A tyrosine stands out from one of the target's strands, with an acidic loop and a stretch of hydrophobic side chains sharing its site. The target is the GAIN-B domain of human adhesion G-protein coupled receptor G4, and the binder is a 115-residue nanobody. All structures and binding outcomes here are computed predictions, and none comes from an experiment.

Target sequence: MAFSIHSYEEGTDPEIFLGNVPVGGILASIYLPKSLTERIPLSNLQTILFNFFGQTSLFKTKNVTKALTTYVVSASISDDMFIQNLADPVVITLQHIGGNQNYGQVHCAFWDFENNNGLGGWNSSGCKVKETNVNYTICQCDHLTHFGVLMDLSRST

Starting nanobody: QLQLVESGGGLVQAGGSMRLSCAASRNIFPPGMGWHRQAPGKQRELVAKIVYDVTDYADSVKGRFTISRDNTKNTVYLQMNSLKVEDTAVYYCAARPPLEFERYWGQGTQVTVSS

The predicted pose of the binder on its target:
């Protein structure tokens, strides 16, 4: 569920900020490269749907080796517009929920609705971690989908 | 607090070239930095932006200007070729750290293109 979308643009630089922008701070951001936005009709760009999913239980699987450590965000330009194989990646920045206390390996991923016989699941194809620390992770993905960050769970605890 | 220091501005004849530099004063070099300009009587506009290795340009400068970064020097460059009189403006370096809404700005450097 999106609760705040705020974009600061001078010229042609669309960057979307998701979170409690006026007071509480930014929980996520999505940068759309110009090579993507140039391909999109203006009317479709004006109707981009940006979603912030504060309830992570919507994206759970039976897989117990990894856990979502951020909220989930998405951008949808049009129902009939399939955004993948981008020449320049989208850049997604996601704040960790409660910080990254495990210091474990993180993975940038998207929710693949076709996984698990249509029940959905996380897939890291086309996404890369560019930077991570206790506060946030920055992902680059060659598609525009539902993004989150997963952390490896320790088996020894 | 991030501090940005521009250099390289000045007077140049139309058709000429100029390179602007922007050095960041922190240990942390933001992944996204850009150049904006403001001509007299006009709104400040984005000229070029670099986010890691992704570059974006305003249509008016595409093919003539090149943004690049040197992470070892915490510096972003704007190479301006084939300069036109309408490129005359104060050029500002800007950076936005991750998950921050506010940009940090340099003090600006004047670029004047004479005909």
């Amino acid at each position: 569920m999106a609760f705040s979308i705020h974009s600061y643009e001078e010229g042609t630089d669309p960057e979307i900020f998701l979170g409690n922008v006026p007071v509480g701070g930014i929980l996520a951001s999505i940068y759309l490269p110009k090579s993507l936005t140039e391909r999109i009709p203006l009317s479709n760009l004006q109707t981009i749907l940006f979603n912030f999913f504060g309830q992570t239980s919507l994206f759970k699987t039976k897989n117990v080796t990894k856990a979502l450590t951020t909220y989930v965000v998405s951008a949808s330009i049009s129902d009939d517009m399939f955004i993948q194989n981008l020449a320049d990646p989208v850049v997604i920045t996601l704040q960790h929920i409660g910080g990254n206390q495990n210091y474990g390996q993180v993975h940038c991923a998207f929710w693949d609705f076709e996984n698990n016989n249509g029940l959905g699941g996380w897939n890291s194809s086309g996404c890369k971690v560019k930077e991570t620390n206790v506060n946030y992770t920055i992902c680059q993905c060659d598609h525009l989908t539902h993004f989150g960050v997963l952390m490896d769970l320790s088996r020894s605890t | 607090q991030l501090q940005l220091v521009e250099s390289g501005g000045g007077l140049v004849q139309a058709g000429g070239s100029m390179r602007l530099s922007c050095a960041a004063s922190r240990n942390i070099f933001p992944p996204g930095m850009g150049w904006h300009r403001q001509a007299p009587g006009k709104q400040r506009e984005l000229v070029a932006k670099i986010v890691y290795d992704v570059t974006d340009y305003a249509d008016s400068v595409k093919g003539r200007f090149t943004i690049s970064r040197d992470n070892t020097k915490n510096t972003v460059y704007l190479q301006m070729n084939s300069l036109k009189v309408e490129d005359t403006a104060v050029y500002y370096c800007a950076a936005r750290p991750p998950l921050e809404f506010e940009r940090y700005w340099g003090q600006g450097t004047q670029v004047t293109v004479s005909s």

Numbering is sequential along each chain and follows no antibody scheme. The tyrosine is target Tyr31, and at the start the binder's CDR2 meets it with Lys49, Val51 and Asp56. In CDR3, binder Arg96 pairs with target Glu15, while binder Leu99 and Phe101 cover the surface around target Ile26. Each trial mutates the incumbent, the best design so far, and is compared with it.

Trial 1 combines A58Y in the framework with R96W, L99I and F101N in CDR3. Binder Ala58 grazes target Lys34, Arg96 pairs with target Glu15, Leu99 lies across target Ile26, Ala28 and Thr93, and Phe101 rests on target Phe17 and Val21. The set greatly weakens predicted binding and is dropped. No reliable pose emerges. Losing a salt bridge and an aromatic contact together may be responsible, but no single mutation can be blamed.

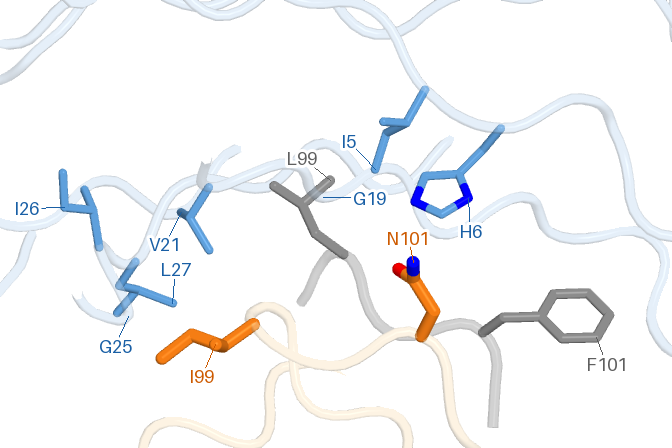
L99I and F101N near target His6, Val21 and Ile26, with the old binder laid onto the new pose, old side chains gray, new ones orange and target residues blue. In every panel, a dashed line is a polar contact in that particular model; only those that persist from model to model count as bonds in the text.

Trial 2 pairs F29Y in CDR1 with F101R. Binder Phe29 has no steady partner, while Phe101 touches target His6, Phe17, Val21 and Ile26. Per the model, binding moves upward, and this design becomes the incumbent. Binder Arg101 keeps target Phe17 and Ile26, Tyr29 brushes target Glu131, and Asp53 gains a salt bridge to target Lys130. Arginine's long stem can plausibly stand in for part of the ring, though the credit cannot be divided between the mutations.

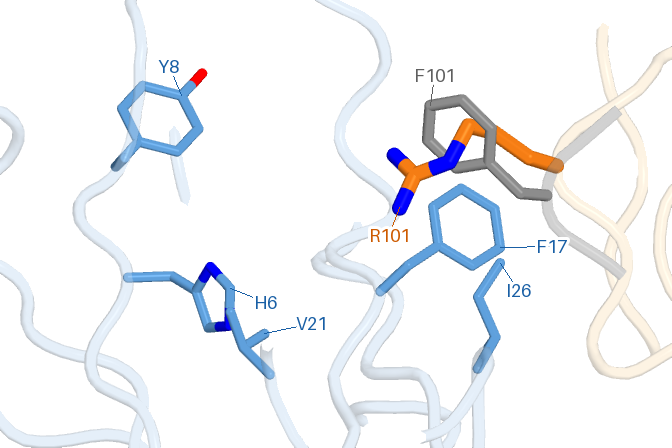
F101R with target His6, Tyr8, Phe17, Val21 and Ile26.

Trial 3 makes I28T and G32Y in CDR1, V54D in CDR2 and R103L in CDR3. Binder Ile28 and Gly32 make no lasting contact, Val54 rests on target Pro33, Asp88 and Pro89, and Arg103 pairs with target Asp13. The predicted affinity exceeds the incumbent's, and all four are kept. The pose shifts, with binder Asp54 hydrogen bonding to target Tyr31 and the Lys34 backbone, and binder Tyr52 to target Glu15. The other new side chains find no steady partner. The new polar network is a likely source of the gain, although this trial does not isolate it.

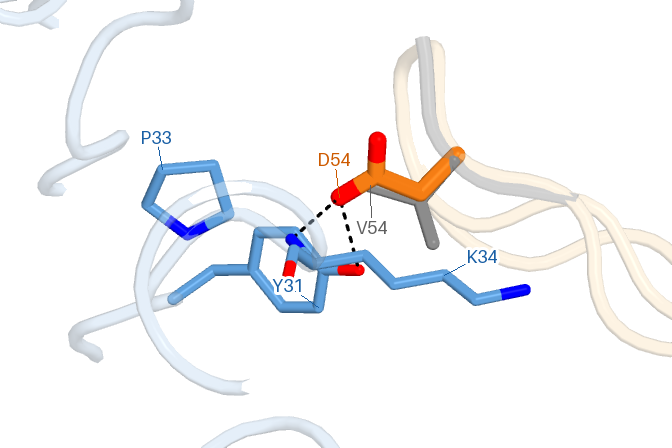
V54D with target Tyr31, Pro33 and Lys34, the old binder laid onto the new pose.

Trial 4 is D54T, replacing the aspartate that bonds to target Tyr31 and the Lys34 backbone. The modelled complex appears less stable than the incumbent's, so Asp54 stays. Binder Thr54 only leans on target Asp88, Thr55 loses its backbone bond to target Lys34, and Tyr52 turns from target Glu15 toward Glu131. A hydroxyl seems unable to organize this loop as the carboxylate does.

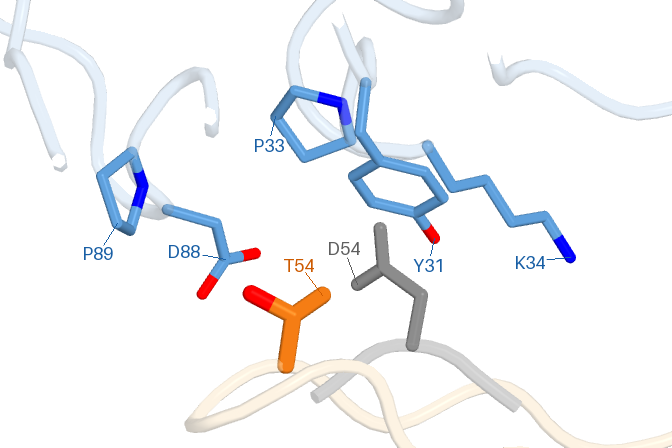
D54T with target Tyr31, Pro33, Lys34, Asp88 and Pro89.

Trial 5 is T55I, at a CDR2 residue whose backbone hydrogen bonds to target Lys34. The mutation leaves predicted binding about unchanged and is not kept. Binder Ile55 makes the same bond, which probably explains the indifference, since a main-chain contact can survive a change of side chain.

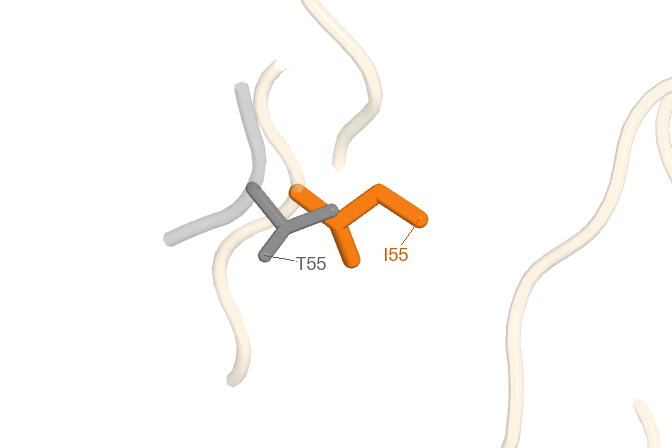
T55I, with no target residue close enough to be drawn.

Trial 6 is K49I in CDR2, where the lysine now only skims target Pro14. Computed binding moves sharply downward, and the incumbent stands. The mutant cannot be placed on the target with confidence. So light a contact does not explain so large a loss, though a positive charge near the target's acidic loop may matter.

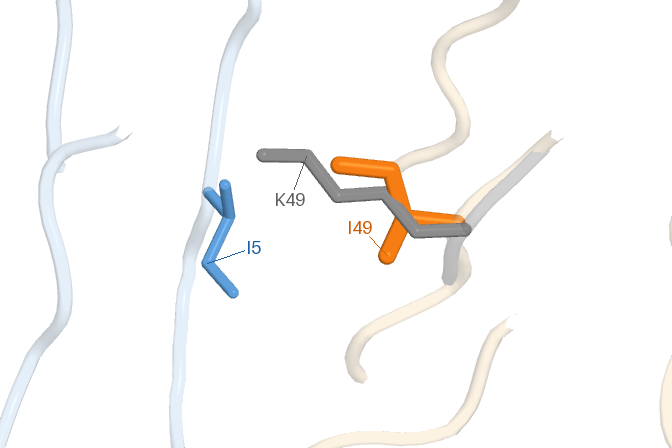
K49I with target Ile5, the old binder laid onto the new pose.

Trial 7 is P98L in CDR3, where the proline sits against target Tyr136. The predicted affinity probably trails the incumbent's, and proline is retained. Binder Leu98 reaches target Thr93 and Ile138 as well, but its neighbour Leu99 lets go of target Gln95. Proline's constraint on the loop may be worth more than the added packing.

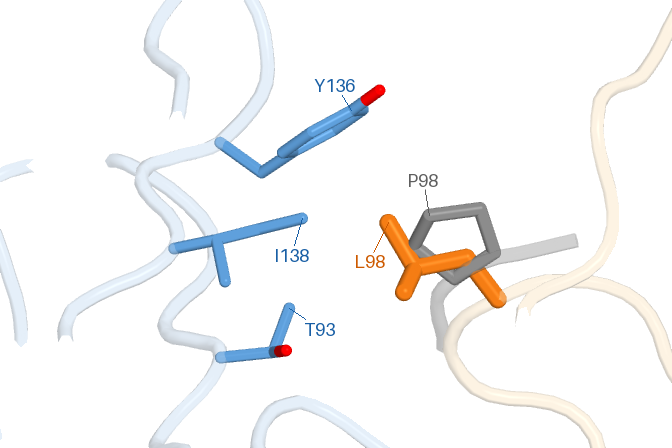
P98L with target Thr93, Tyr136 and Ile138.

Trial 8 combines P98M and R101W, at residues that touch target Tyr136 and Ile26 respectively. The modelled complex appears far less stable, and both are discarded. Binder Met98 adds target Thr93 and Ile138, and Trp101 spreads onto target Phe17, Val21 and Pro22. Meanwhile binder Thr55 loses its bond to target Lys34, and Leu99 again leaves target Gln95. The extra bulk in CDR3 may unseat contacts elsewhere, though neither mutation is tested alone.

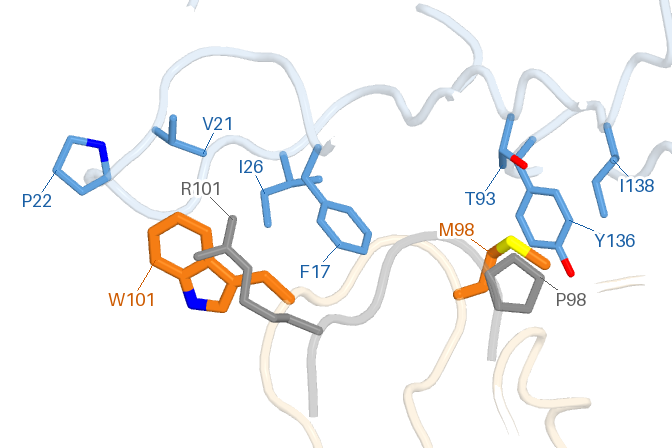
P98M and R101W with target Phe17, Val21, Pro22, Ile26, Thr93, Tyr136 and Ile138.

Trial 9 is P30L, at a CDR1 proline with no steady hold on the target. The mutation strengthens predicted binding and joins the incumbent. Binder Leu30 has no regular partner either, but the adjacent Tyr29 now lies on target Lys130 and Ile138. The effect looks indirect: removing proline may free the backbone to bring its neighbour into place.

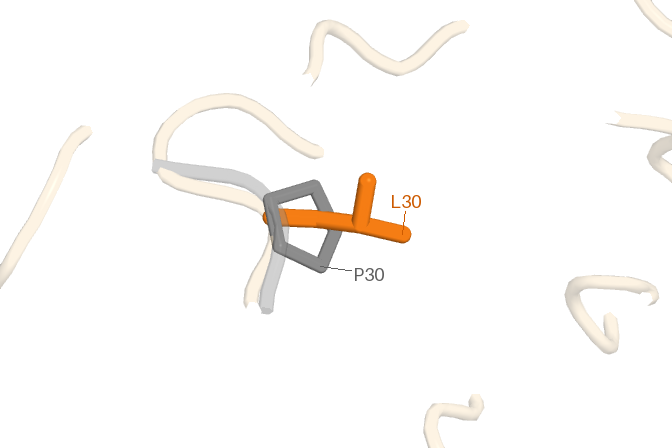
P30L, with no target residue near enough to show.

Trial 10 is R101Y, where the arginine lies along target Phe17 and Ile26. Per the model, binding moves neither up nor down to any clear degree, so Arg101 remains. Binder Tyr101 covers the same residues, while Thr28 gains a hydrogen bond to target Tyr136 and Arg96 loses its pairing with target Asp13. Position 101 apparently does not require a positive charge.

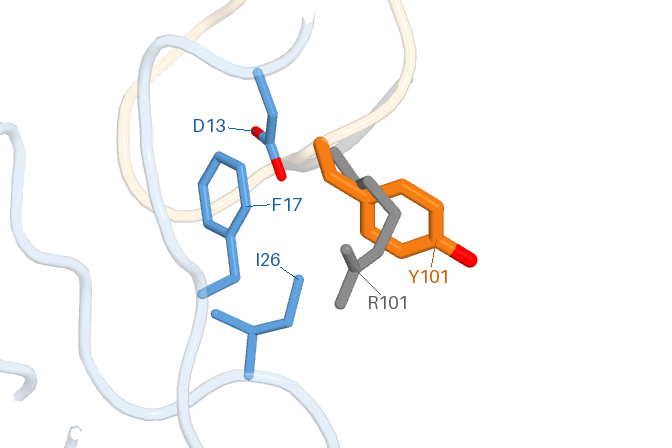
R101Y with target Asp13, Phe17 and Ile26.

Trial 11 is Y29E, exchanging the ring that rests on target Lys130 and Ile138 for an acid. The expected affinity roughly equals the incumbent's, and the mutation is set aside. Binder Glu29 forms a salt bridge with target Lys130 but also sits near the like charge of target Glu131. The attraction plausibly just offsets the repulsion and the lost packing.

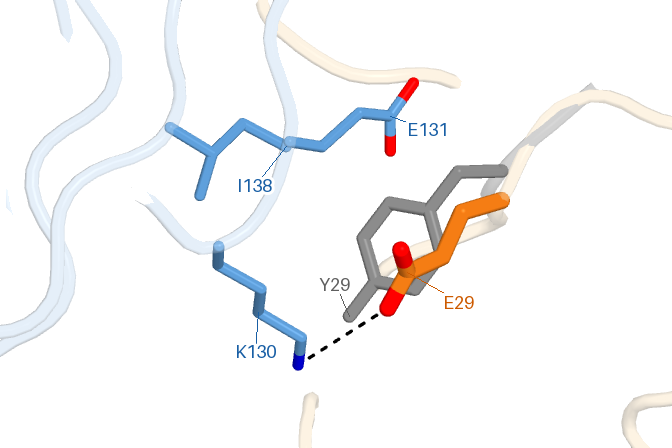
Y29E with target Lys130, Glu131 and Ile138.

Trial 12 pairs Y29F with L99F. Binder Tyr29 touches target Lys130 and Ile138, and Leu99 touches target Ile26, Ala28, Thr93 and Gln95. The computed complex appears about as stable as before, and the incumbent stays. Binder Phe29 meets target Glu131 and Ile138, while Phe99 keeps the leucine's partners and adds target Leu27, Leu94 and Tyr136. The patch seems to have room for a ring, although opposing effects of the two mutations could be hidden.

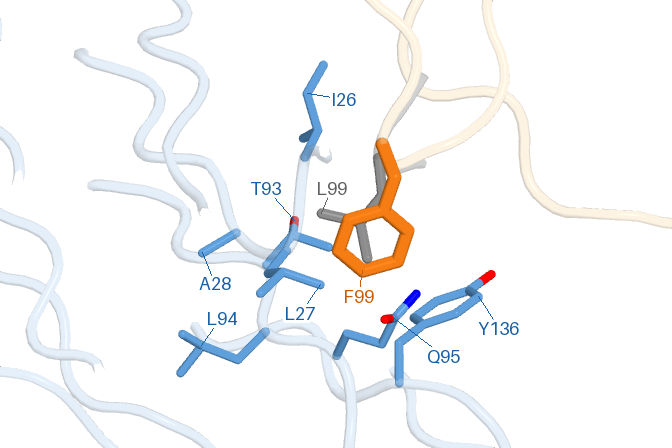
L99F with target Ile26, Leu27, Ala28, Thr93, Leu94, Gln95 and Tyr136.

Trial 13 returns to T55I, now with binder Leu30 present and the threonine's backbone still bonded to target Lys34. The mutation leaves modelled binding essentially unchanged and is not adopted. Binder Ile55 preserves the bond, again suggesting that the main chain does the work here.

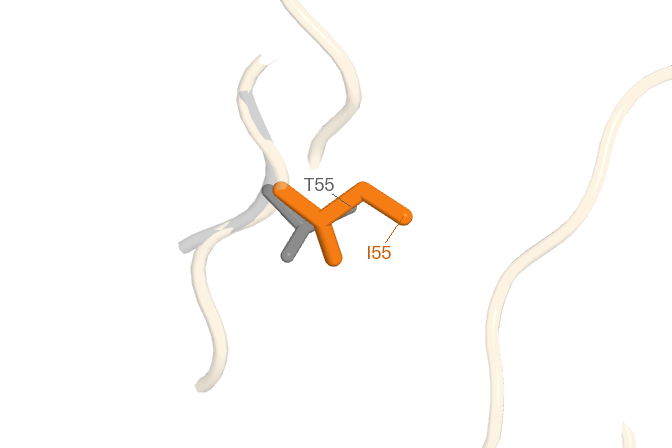
T55I, with no target residue within drawing range.

Trial 14 is V51Y in CDR2, where the valine sits against target Tyr31. Predicted binding moves far downward, and valine stays. No trustworthy pose is found, so there are no new contacts to read. A reasonable inference is that the space beside target Tyr31 fits a compact side chain and cannot take a large ring.

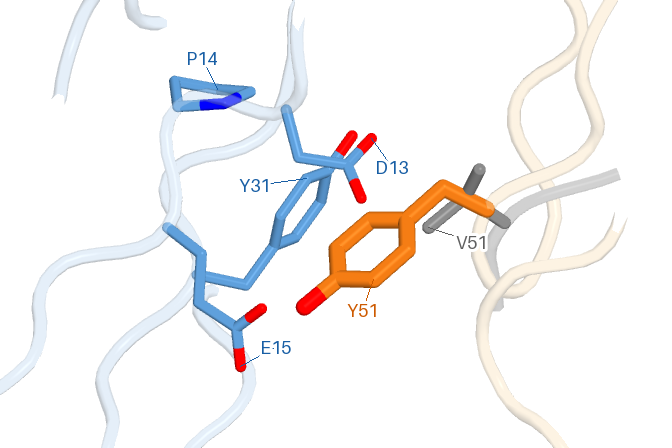
V51Y with target Asp13, Pro14, Glu15 and Tyr31.

Trial 15 combines R96I and L99I. Binder Arg96 forms salt bridges with target Asp13 and Glu15 and rests on target Phe17, while Leu99 covers the patch around target Ala28 and Thr93. The predicted affinity trails the incumbent's by a wide margin, and both are dropped. The binder's placement becomes uncertain. Removing the charge that faces the acidic loop is a likely cause, but isoleucine's branching at position 99 may also cost something.

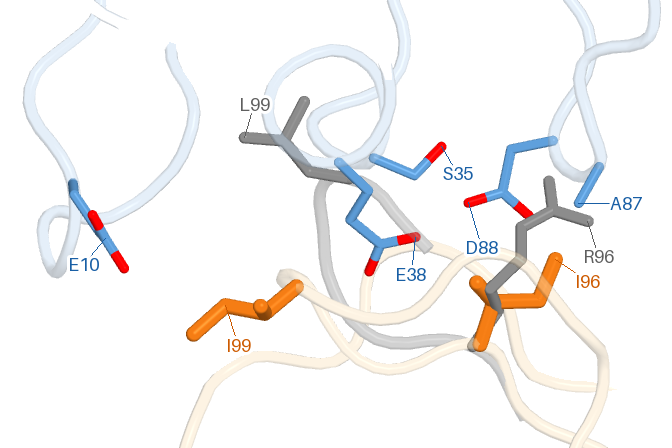
R96I and L99I with target Glu10, Ser35, Glu38, Ala87 and Asp88, the old binder laid onto the new pose.

Trial 16 is D54G. The aspartate bonds to target Tyr31 and the Lys34 backbone, but also lies near the like charge of target Asp88. The modelled complex appears less stable, and Asp54 is retained. Binder Gly54 holds nothing steadily, and Thr55 loses its bond to target Lys34, as it does with D54T. The aspartate's hydrogen bonds seem to outweigh any repulsion.

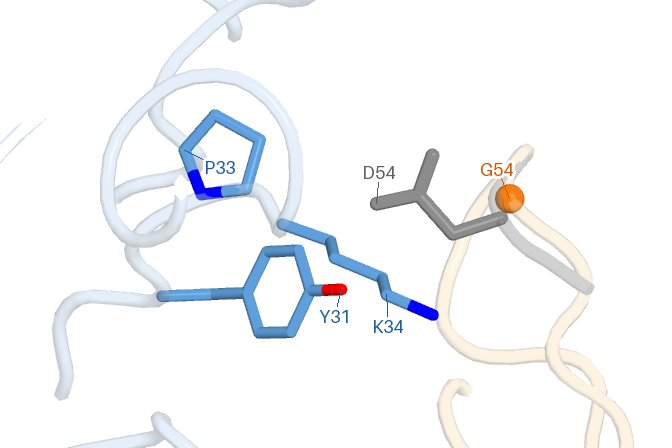
D54G with target Tyr31, Pro33 and Lys34.

Trial 17 is Y52W in CDR2, where the tyrosine hydrogen bonds to target Glu15 and lies against target Tyr31 and Val91. The mutation leaves predicted binding much as it is, so tyrosine stays. Binder Trp52 keeps those contacts and extends to target Lys130 and Ile138, but Tyr29 loses target Ile138 and Arg96 loses its salt bridge to target Glu15. The larger ring appears to gain ground at the expense of other binder residues.

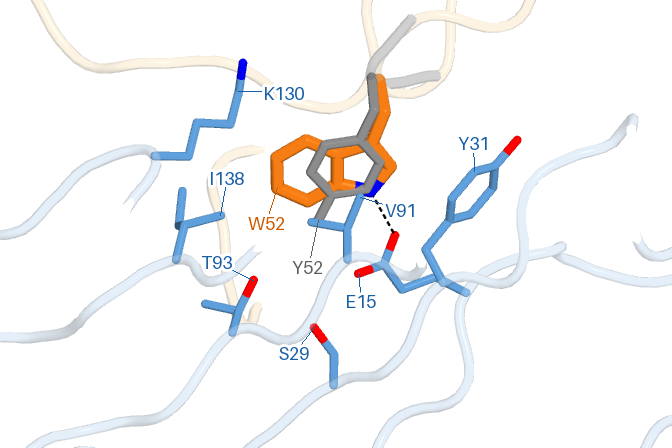
Y52W with target Glu15, Tyr31, Val91, Lys130 and Ile138.

Trial 18 is Y29F alone, removing the hydroxyl from the ring that touches target Lys130 and Ile138. Per the model, binding moves slightly upward, and this becomes the incumbent. Binder Phe29 keeps the same partners, and Asp54 is no longer close to target Asp88. A plain ring may suit the isoleucine and the lysine's stem a little better, but the contacts offer no firm explanation.

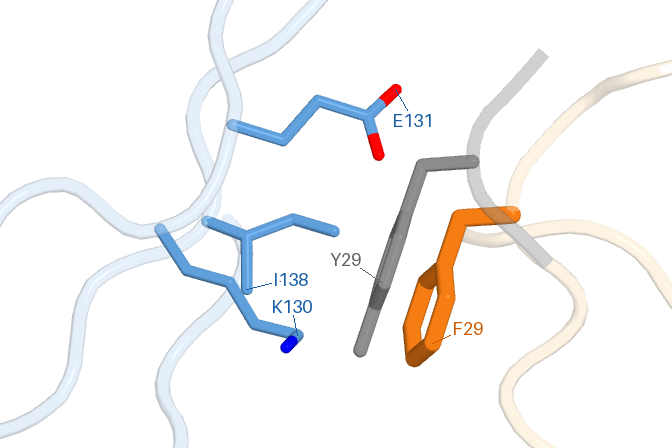
Y29F with target Lys130, Glu131 and Ile138.

Trial 19 is R96H, at the arginine that pairs with target Asp13 and Glu15 and lies on target Phe17. The computed affinity trails the incumbent's, and arginine is kept. Binder His96 only grazes target Glu15 and Phe17, with no salt bridge. Histidine is shorter and mostly neutral, so this isolated change suggests that the position needs reach and positive charge.

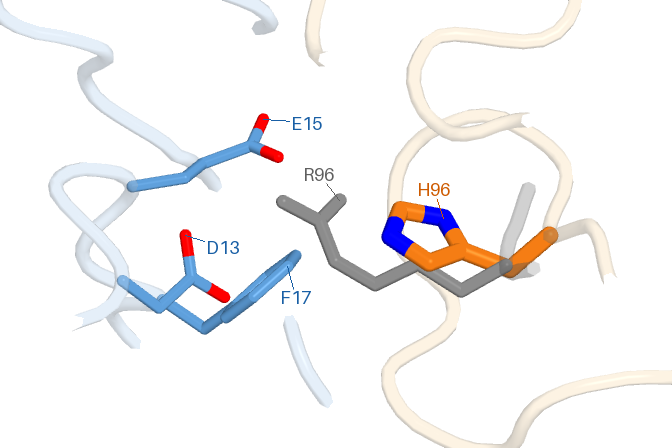
R96H with target Asp13, Glu15 and Phe17.

The best design overall is the incumbent from trial 18, predicted to bind far better than the starting nanobody and with a confidently modelled interface. It carries I28T, P30L, G32Y, V54D, F101R and R103L, while position 29 is back to its original phenylalanine.

Final nanobody: QLQLVESGGGLVQAGGSMRLSCAASRNTFLPYMGWHRQAPGKQRELVAKIVYDDTDYADSVKGRFTISRDNTKNTVYLQMNSLKVEDTAVYYCAARPPLERELYWGQGTQVTVSS

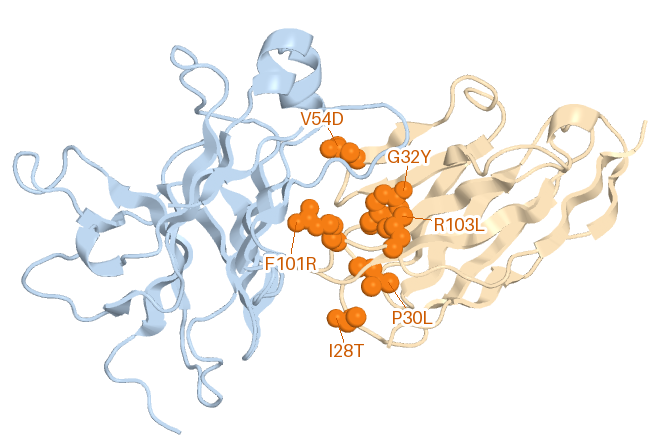
The whole final complex, with the target pale blue, the binder pale orange and the side chains that differ from the start as orange spheres.

The predictions favor a binder that holds target Tyr31 and Lys34 with CDR2. That means a compact valine at binder position 51, an aromatic hydrogen bond donor at 52 facing target Glu15, and an aspartate at 54 to accept hydrogen bonds from target Tyr31 and the Lys34 backbone. Binder position 55 contributes its main chain and takes threonine or isoleucine. Toward the target's acidic loop, the predictions favor long, positive side chains: binder Arg96 for its salt bridges, and Lys49, which in the final model bonds to the backbone of target Thr12.

The hydrophobic contacts look more tolerant. Binder Leu99 covers the patch around target Ile26, Ala28 and Thr93, probably helped by proline at 98, and arginine or tyrosine serves at 101. In CDR1, leucine is favored over proline at 30, and with it phenylalanine has a slight edge at 29. The changes to avoid are removing the charge at binder positions 49, 54 or 96, putting a large ring at 51, and enlarging 98 and 101 together. Bigger side chains repeatedly touch more of this target without improving predicted binding, so added packing is no reason to give up the polar contacts already in place.